# Shaping a minibinder against an HPr family phosphocarrier protein

The surface this binder covers is a largely nonpolar helical patch, bordered by an acidic side chain on a strand and by loops with accessible backbone. It belongs to an HPr family phosphocarrier protein from a Planctomycetales bacterium. Every structure and binding outcome described here is a computational prediction, not a measurement.

The target sequence is: MASKSGSRIVTVTNPEGLHLRPANALASLAKDFSSAVQVSHRGETVDGKSIMSLATLGAGQGVRLTIFATGEDAEEALDAIEALFADGFGENHDQTQETNQTQVGNDP

The starting 87-residue minibinder is: SNNLSEEEKLLEKKRERKKRFIPLLEKYFSKEEQKLFLKKLKKPPENPFERFLYILKIAIEITKNEEFRKIAEKMYKEDKKIYEARQ

Co-folded model of the target and the binder:
Amino acid sequence: MASKSGSRIVTVTNPEGLHLRPANALASLAKDFSSAVQVSHRGETVDGKSIMSLATLGAGQGVRLTIFATGEDAEEALDAIEALFADGFGENHDQTQETNQTQVGNDP
Amino acid sequence: SNNLSEEEKLLEKKRERKKRFIPLLEKYFSKEEQKLFLKKLKKPPENPFERFLYILKIAIEITKNEEFRKIAEKMYKEDKKIYEARQ
């Protein structure tokens, strides 16, 4: 039973970047898996289960990160984390239905 | 001279100091202090040397533990010298 390992490249799409809430969501999700999880940004690699490490990484919108996982459930961890980034941590406003803000009413 | 670039050496030193500091912050901060730190962190600087100085400054402002504050202040002074030496 050799340990499994893998990696994925993900993009931070949410407007505020990897701030408190996304960092907490990522760390919490990663903790559901027994695999070790690491996140790398421009050569700085941190523990993916540490909110403090994630939030201090400086990963703003548009940043590409590499996620590493090692352990028996590494693929499951990577799949889940990839989906979390793709969903923008529930903060992504990519849809054009970012609807009308309560705006000032000046919409032609 | 035939070393790693000076930039790469400085970045490696910064990574090592941050790697040592984050666990200390987690050890010395209560859960409440950690939450306050994360709220004050907001949008840290993109420059990694400025970012670590920023992290240290916030930790120094929050901590009520004198030993931890001295550790953070020493690292701040050292990292500030490293940042300025890049000039």

Each design makes replacements in the reference, meaning the best binder so far.

## 1. p.Lys14Phe/p.Phe37Ser

Judge p.Lys14Phe/p.Phe37Ser: does predicted binding drop? Yes, sharply. In the reference, binder Lys14 forms a salt bridge with target Glu44, and Phe37 on helix 2 lies against target Met52 and Thr56. The variant cannot be placed reliably. Serine is probably too small and polar to replace the ring, though either replacement could be responsible.

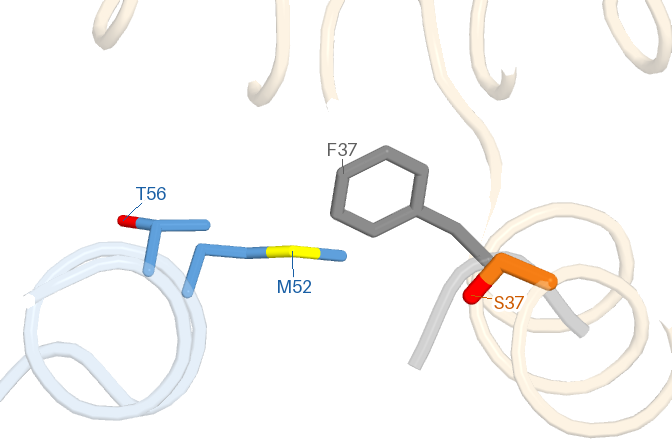
Close-up of p.Phe37Ser laid onto the reference pose, with the old side chain gray, the new one orange, and target Met52 and Thr56 blue. Throughout, dashed lines are the polar contacts of just the one model drawn; the discussion ignores those that don't recur across predictions.

## 2. p.Lys18Glu/p.Gln34Asn

Does p.Lys18Glu/p.Gln34Asn compromise modelled binding relative to the reference? Yes, severely. Binder Lys18, on helix 1, pairs with target Glu44 and hydrogen-bonds to the side chain and backbone of target Thr56, while binder Gln34 touches target Met52. No dependable complex emerges. Placing a negative charge beside Glu44 is a likely cause, although the shorter asparagine may contribute.

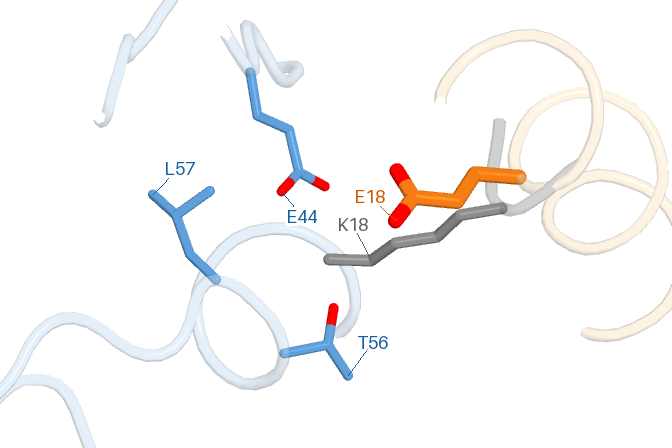
The p.Lys18Glu replacement laid onto the reference pose, near target Glu44, Thr56 and Leu57.

## 3. p.Lys39Leu/p.Ile55Ser

Does p.Lys39Leu/p.Ile55Ser make this a weaker binder? Yes, it is predicted to be much weaker. Binder Lys39 only grazes target Leu20, whereas Ile55 on helix 3 rests against target Thr56. The variant's placement is uncertain, but serine plausibly removes nonpolar support for both the interface and the binder's fold.

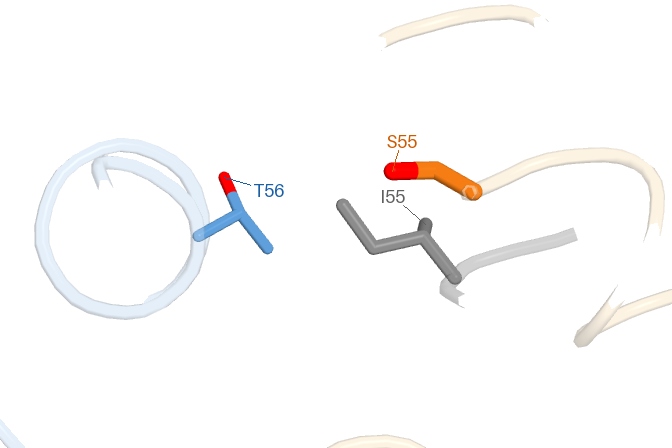
The p.Ile55Ser replacement beside target Thr56.

## 4. p.Ile22Met/p.Leu41Phe

Does p.Ile22Met/p.Leu41Phe bind less well than the reference? Yes, less well, by prediction. Binder Met22 keeps isoleucine's contact with target Met52. In a binder loop, Leu41 touches target Ala55 and Thr56, but Phe41 reaches only Thr56. The salt bridge from binder Lys14 also disappears, and the decline cannot be assigned to either replacement alone.

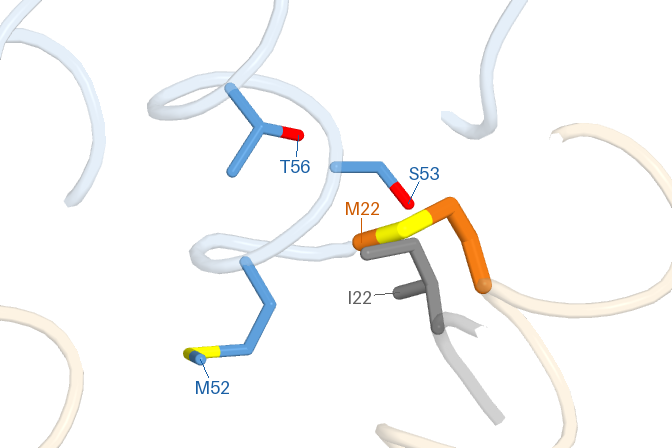
The p.Ile22Met replacement with target Met52, Ser53 and Thr56.

## 5. p.Ile22Tyr/p.Glu26Ile

Judge p.Ile22Tyr/p.Glu26Ile: does computed binding drop? Yes, steeply. Both original helix 1 residues lie against target Met52, and Glu26 also hydrogen-bonds to target Ser50. The variant finds no convincing pose. Tyrosine may crowd the methionine, and isoleucine's side chain cannot supply the hydrogen bond.

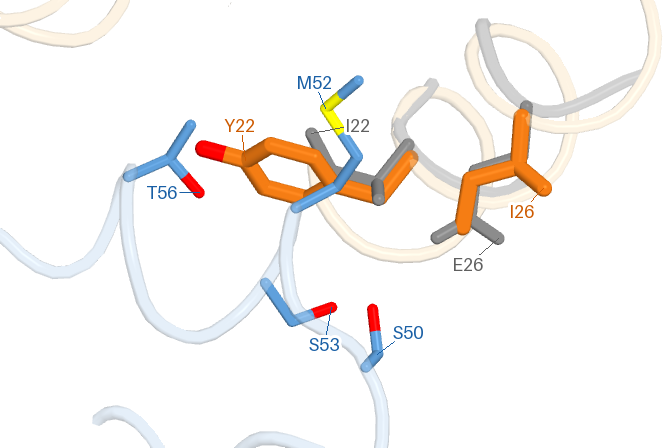
The p.Ile22Tyr/p.Glu26Ile pair laid onto the reference pose, near target Ser50 and Met52.

## 6. p.Arg15Phe/p.Asn47Asp

Does p.Arg15Phe/p.Asn47Asp compromise binding? No, it is a predicted improvement, and this design becomes the reference. On helix 1, Phe15 gives up arginine's hydrogen bond to the backbone of target Arg42 but still covers target Gly43 and Glu44. Binder Lys14 loses its salt bridge, so neither polar link appears essential.

A flat ring may suit the exposed backbone at a glycine. Binder loop position 47 has no lasting target contact before or after, though it could help indirectly.

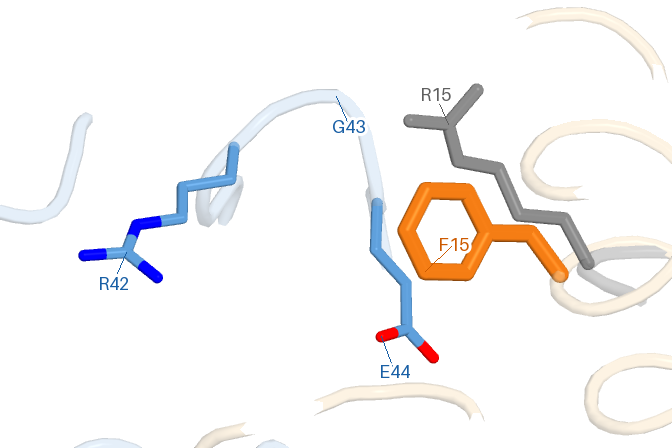
The p.Arg15Phe replacement with target Arg42, Gly43 and Glu44.

## 7. p.Phe15Leu/p.Leu38Glu

Does p.Phe15Leu/p.Leu38Glu weaken the binder? Yes, expected binding is far weaker. Leu38 on helix 2 sits among target Leu20, Ile51 and Met52, where burying a charge would probably be costly. Binder position 15 also loses its ring over target Gly43, and no trustworthy pose remains.

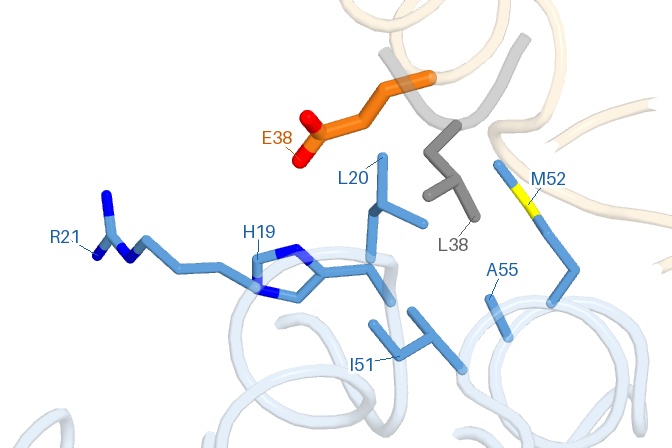
The p.Leu38Glu replacement near target Leu20, Ile51, Met52 and Ala55.

## 8. p.Gln34Glu/p.Leu41Tyr

Does p.Gln34Glu/p.Leu41Tyr bind less well than the reference? Yes, far less well in the model. On helix 2, Glu34 loses glutamine's contact with target Met52, perhaps because the charged group prefers water. Binder Tyr41 touches target Thr56 but not Ala55, and binder Arg51 loses its hydrogen bond to the Thr56 backbone.

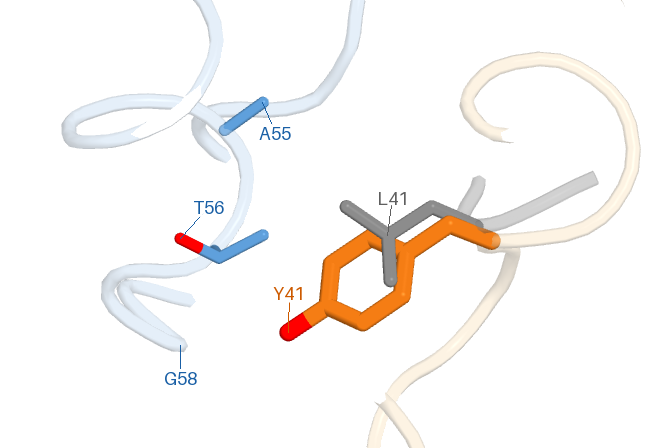
The p.Leu41Tyr replacement with target Ala55, Thr56 and Gly58.

## 9. p.Lys14Val/p.Leu41Phe

Judge p.Lys14Val/p.Leu41Phe: does predicted binding drop? No, it climbs, and both replacements are carried forward. Binder position 14 has no persistent target contact before or after. Phe41 keeps target Thr56 and leaves Ala55, which binder Leu38 now picks up, while binder Arg51 loses its bond to the Thr56 backbone.

The nonpolar side chains may fit together better this way. Yet Phe41 also appears in the poorer design 4, so the outcome seems to depend on the accompanying changes.

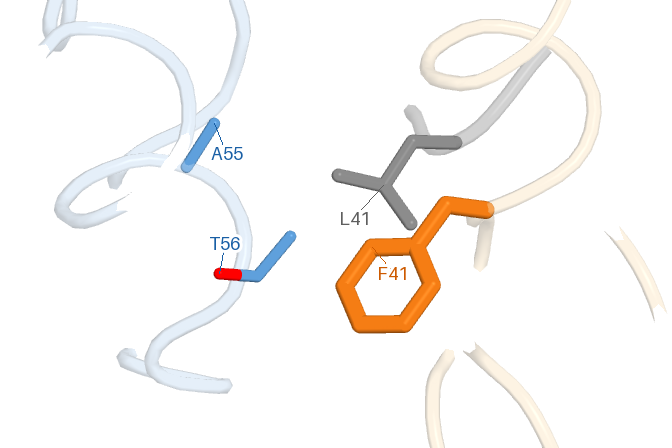
The p.Leu41Phe replacement with target Ala55 and Thr56.

## 10. p.Ile22Leu/p.Phe41Lys

Does p.Ile22Leu/p.Phe41Lys compromise computed binding? Yes, badly. Binder Ile22 and Phe41 cover target Met52 and Thr56 respectively, and the variant has no reliable placement. Lysine trades a broad nonpolar face for a flexible, charged chain, a plausible cause, but leucine's different branching could matter too.

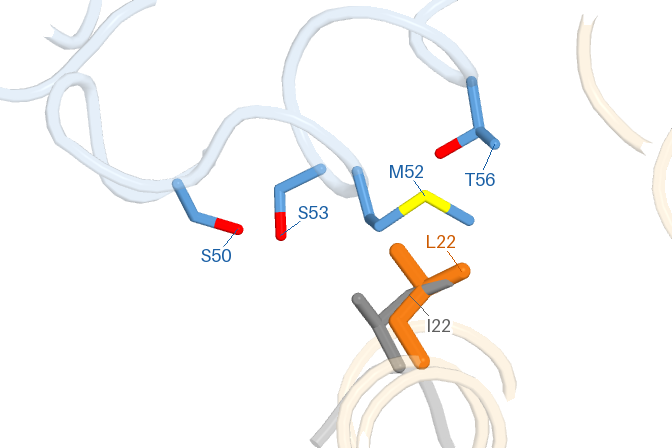
The p.Ile22Leu replacement near target Ser50, Met52, Ser53 and Thr56.

## 11. p.Leu36Ile/p.Asp79Glu

Does p.Leu36Ile/p.Asp79Glu make this a weaker binder? No, predicted binding is about the same, and the reference stays. Neither position, on helices 2 and 4 respectively, holds a target contact in either form. Both replacements also conserve their chemistry, which probably explains the tolerance.

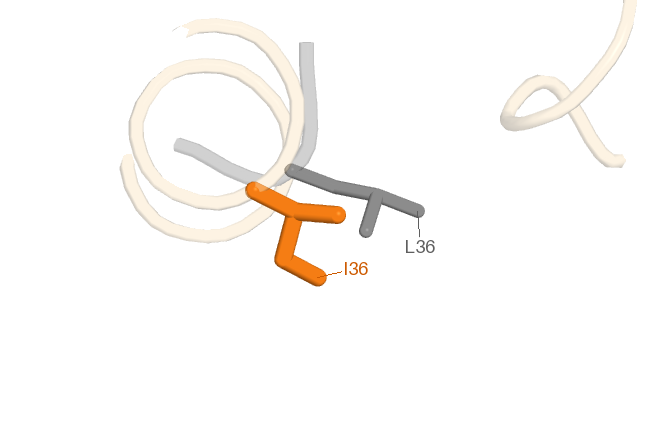
The p.Leu36Ile replacement, with no target residue near enough to draw.

## 12. p.Phe37Tyr/p.Phe41Tyr

Does p.Phe37Tyr/p.Phe41Tyr bind less well than the reference? Yes, it is predicted to bind much less well. Binder Tyr37 keeps target Met52 but loses Thr56, while Tyr41 stays against Thr56 and adds a hydrogen bond to its backbone. Each ring gains only a hydroxyl, so the cost of accommodating polar groups here may outweigh the new bond.

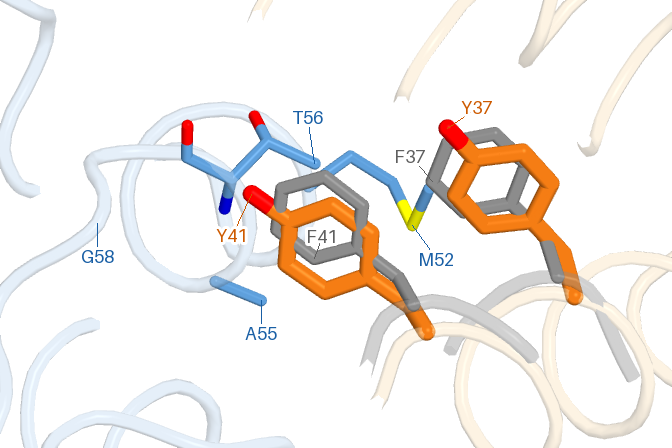
The p.Phe37Tyr/p.Phe41Tyr pair with target Met52, Ala55, Thr56 and Gly58.

## 13. p.Lys18Asn/p.Glu26Leu

Judge p.Lys18Asn/p.Glu26Leu: does modelled binding drop? Yes, a long way. Asparagine lacks the charge and reach with which binder Lys18 links target Glu44 and Thr56, and leucine cannot replace the hydrogen bond from binder Glu26 to target Ser50. Without a credible pose, both remain inferred causes.

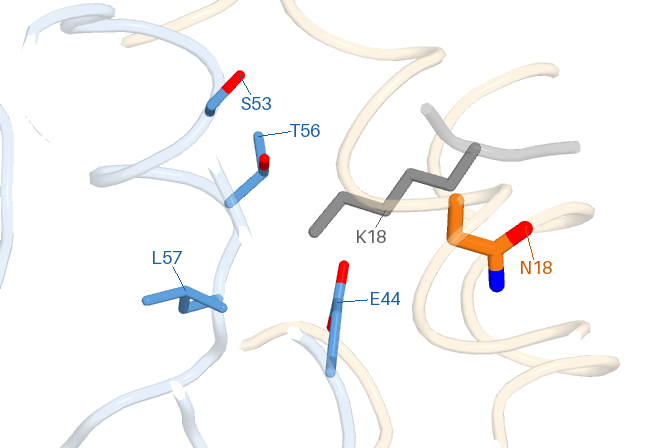
The p.Lys18Asn replacement laid onto the reference pose, near target Glu44 and Thr56.

## 14. p.Phe15Leu/p.Lys18Pro

Does p.Phe15Leu/p.Lys18Pro compromise predicted binding? Yes, heavily. The binder loses both its ring over target Gly43 and its amine between target Glu44 and Thr56, and no clear arrangement emerges. Proline, lacking a backbone amide hydrogen, may also distort helix 1.

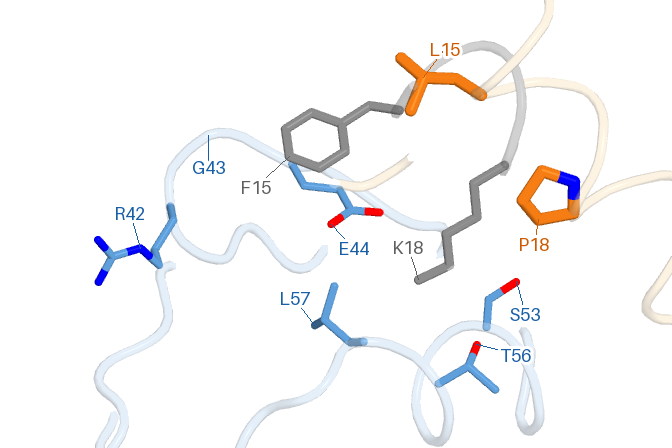
The p.Phe15Leu/p.Lys18Pro pair near target Gly43, Glu44 and Thr56.

## 15. p.Glu26Tyr/p.Gln34Lys

Does p.Glu26Tyr/p.Gln34Lys make this a weaker binder? Yes, weaker, as computed. Both positions still touch target Met52. Binder Tyr26 keeps the hydrogen bond to target Ser50 and adds others to the backbone of target Ile51 and Met52. These contacts do not explain the decline.

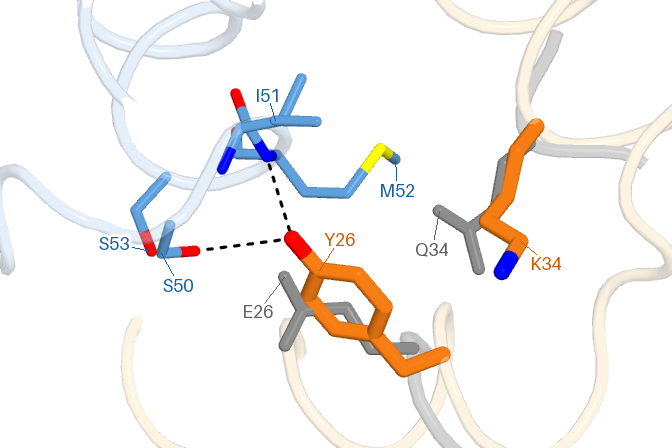
The p.Glu26Tyr/p.Gln34Lys pair with target Ser50, Ile51 and Met52.

## 16. p.Lys13Gly/p.Pro23Lys

Does p.Lys13Gly/p.Pro23Lys bind less well than the reference? No, it is predicted to bind better and becomes the new reference. Neither helix 1 position steadily touches the target before or after, yet binder Arg51 regains its hydrogen bond to the backbone of target Thr56. Removing proline may let the helix settle more favorably, although its effect cannot be separated from the glycine's.

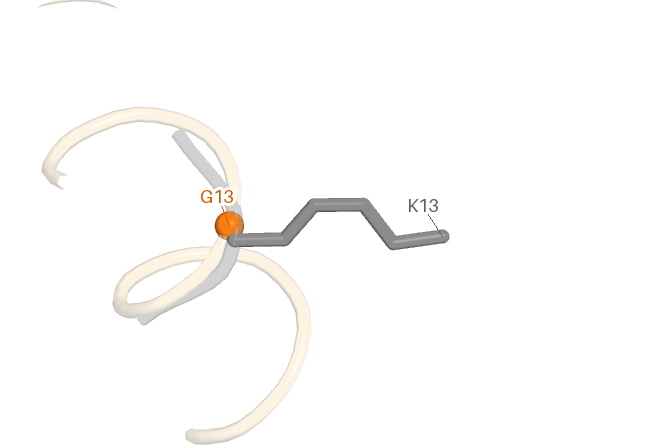
The p.Lys13Gly replacement, with no target residue close enough to show.

## 17. p.Phe15Tyr/p.Lys18His

Judge p.Phe15Tyr/p.Lys18His: does expected binding drop? Yes, it drops. Binder Tyr15 keeps the ring's contacts and adds a hydrogen bond to the backbone of target Arg42, and binder Ile22 now reaches target Thr56. Binder His18 hydrogen-bonds to target Glu44 and Thr56 but lacks lysine's salt bridge and backbone bond. Those losses may outweigh the gains.

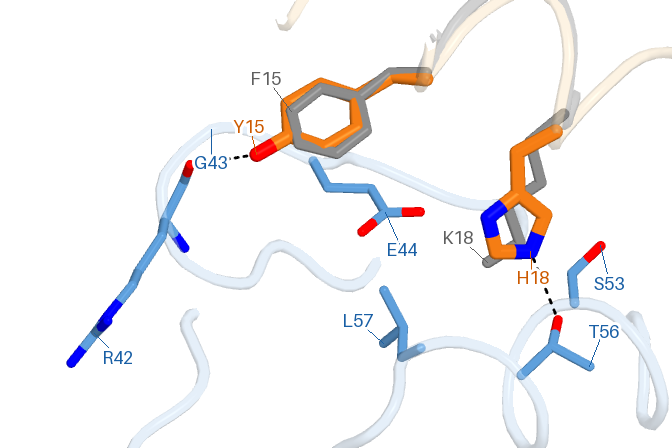
The p.Phe15Tyr/p.Lys18His pair near target Arg42, Gly43, Glu44 and Thr56.

## 18. p.Gln34Arg/p.Arg51Phe

Does p.Gln34Arg/p.Arg51Phe compromise modelled binding? Yes, greatly. Binder position 34 still touches target Met52. On helix 3, Arg51 forms a salt bridge with target Glu44 and hydrogen-bonds to the backbone of target Thr56 and Leu57. Phe51 lies against target Thr56, Leu57 and Gly58 but makes none of these bonds.

Binder Lys18 also loses its bond to the Thr56 side chain, though binder Ile22 gains contact with that residue. Nonpolar contact seems a poor substitute for this polar network.

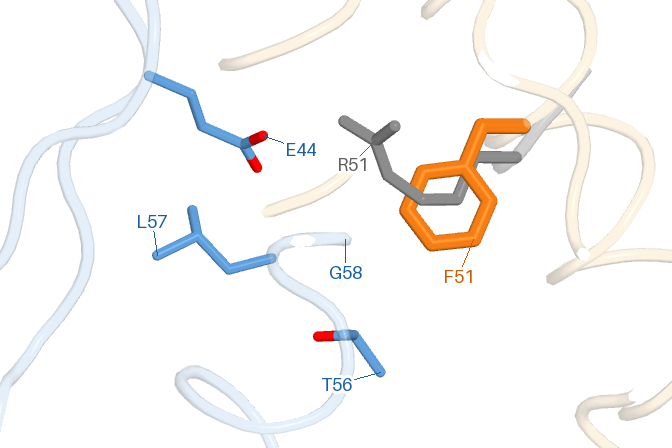
The p.Arg51Phe replacement with target Glu44, Thr56, Leu57 and Gly58.

## 19. p.Glu26Tyr/p.Phe41His

Does p.Glu26Tyr/p.Phe41His weaken the binder? Yes, predicted binding is weaker. Binder Tyr26 again keeps target Ser50 and adds backbone bonds to target Ile51 and Met52, while His41 stays against target Thr56. However, binder Gln34 loses Met52 and binder Leu38 loses target Ala55, suggesting a looser fit over the nonpolar patch.

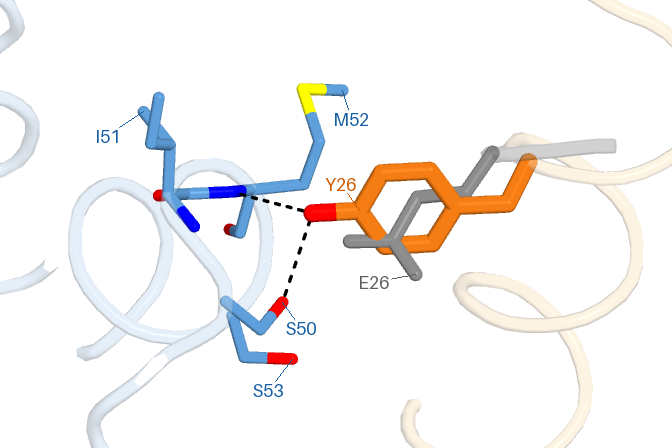
The p.Glu26Tyr replacement with target Ser50, Ile51, Met52 and Ser53.

## The resulting binder

Design 16 is the best overall, with a confidently modelled interface and far better predicted binding than the start. It carries p.Lys13Gly/p.Lys14Val/p.Arg15Phe/p.Pro23Lys/p.Leu41Phe/p.Asn47Asp.

Its sequence is: SNNLSEEEKLLEGVFERKKRFIKLLEKYFSKEEQKLFLKKFKKPPEDPFERFLYILKIAIEITKNEEFRKIAEKMYKEDKKIYEARQ

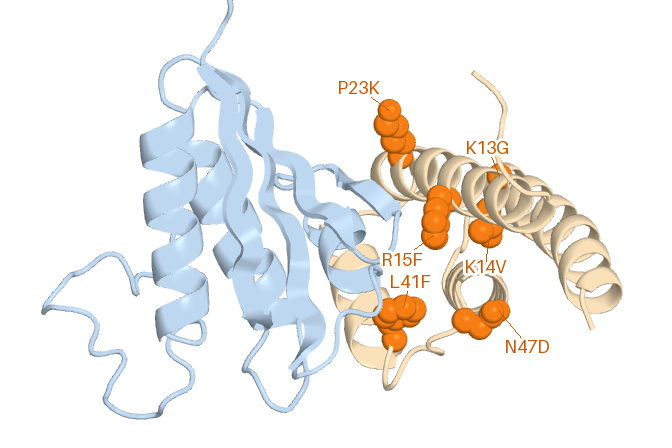
The whole final complex, with the target pale blue, the binder pale orange, and side chains that differ from the start as orange spheres.

## What this target wants

The predictions favor a mostly nonpolar cover for target Leu20, Met52, Ala55 and Thr56. The binder supplies it with aliphatic Ile22, Leu25, Leu38 and Ile55 and aromatic Phe37 and Phe41. Binder Glu26 and Gln34 complete the surroundings of Met52, with Glu26 hydrogen-bonding to target Ser50.

Beside this patch, they favor long, positively charged side chains, binder Lys18 and Arg51, which link target Glu44 to the backbone around Thr56. The best design also lays binder Phe15 over target Gly43 and Glu44, and its history suggests that positions outside the interface are worth exploring.

Because replacements come in pairs, advice about any single position is an inference. Still, the predictions disfavor serine at binder positions 37 and 55, charges at 34, 38 and 41, tyrosine at 37 and 41, and giving up Lys18 or Arg51. They also favor preserving the close fit and the charged network over simply adding hydrogen bonds.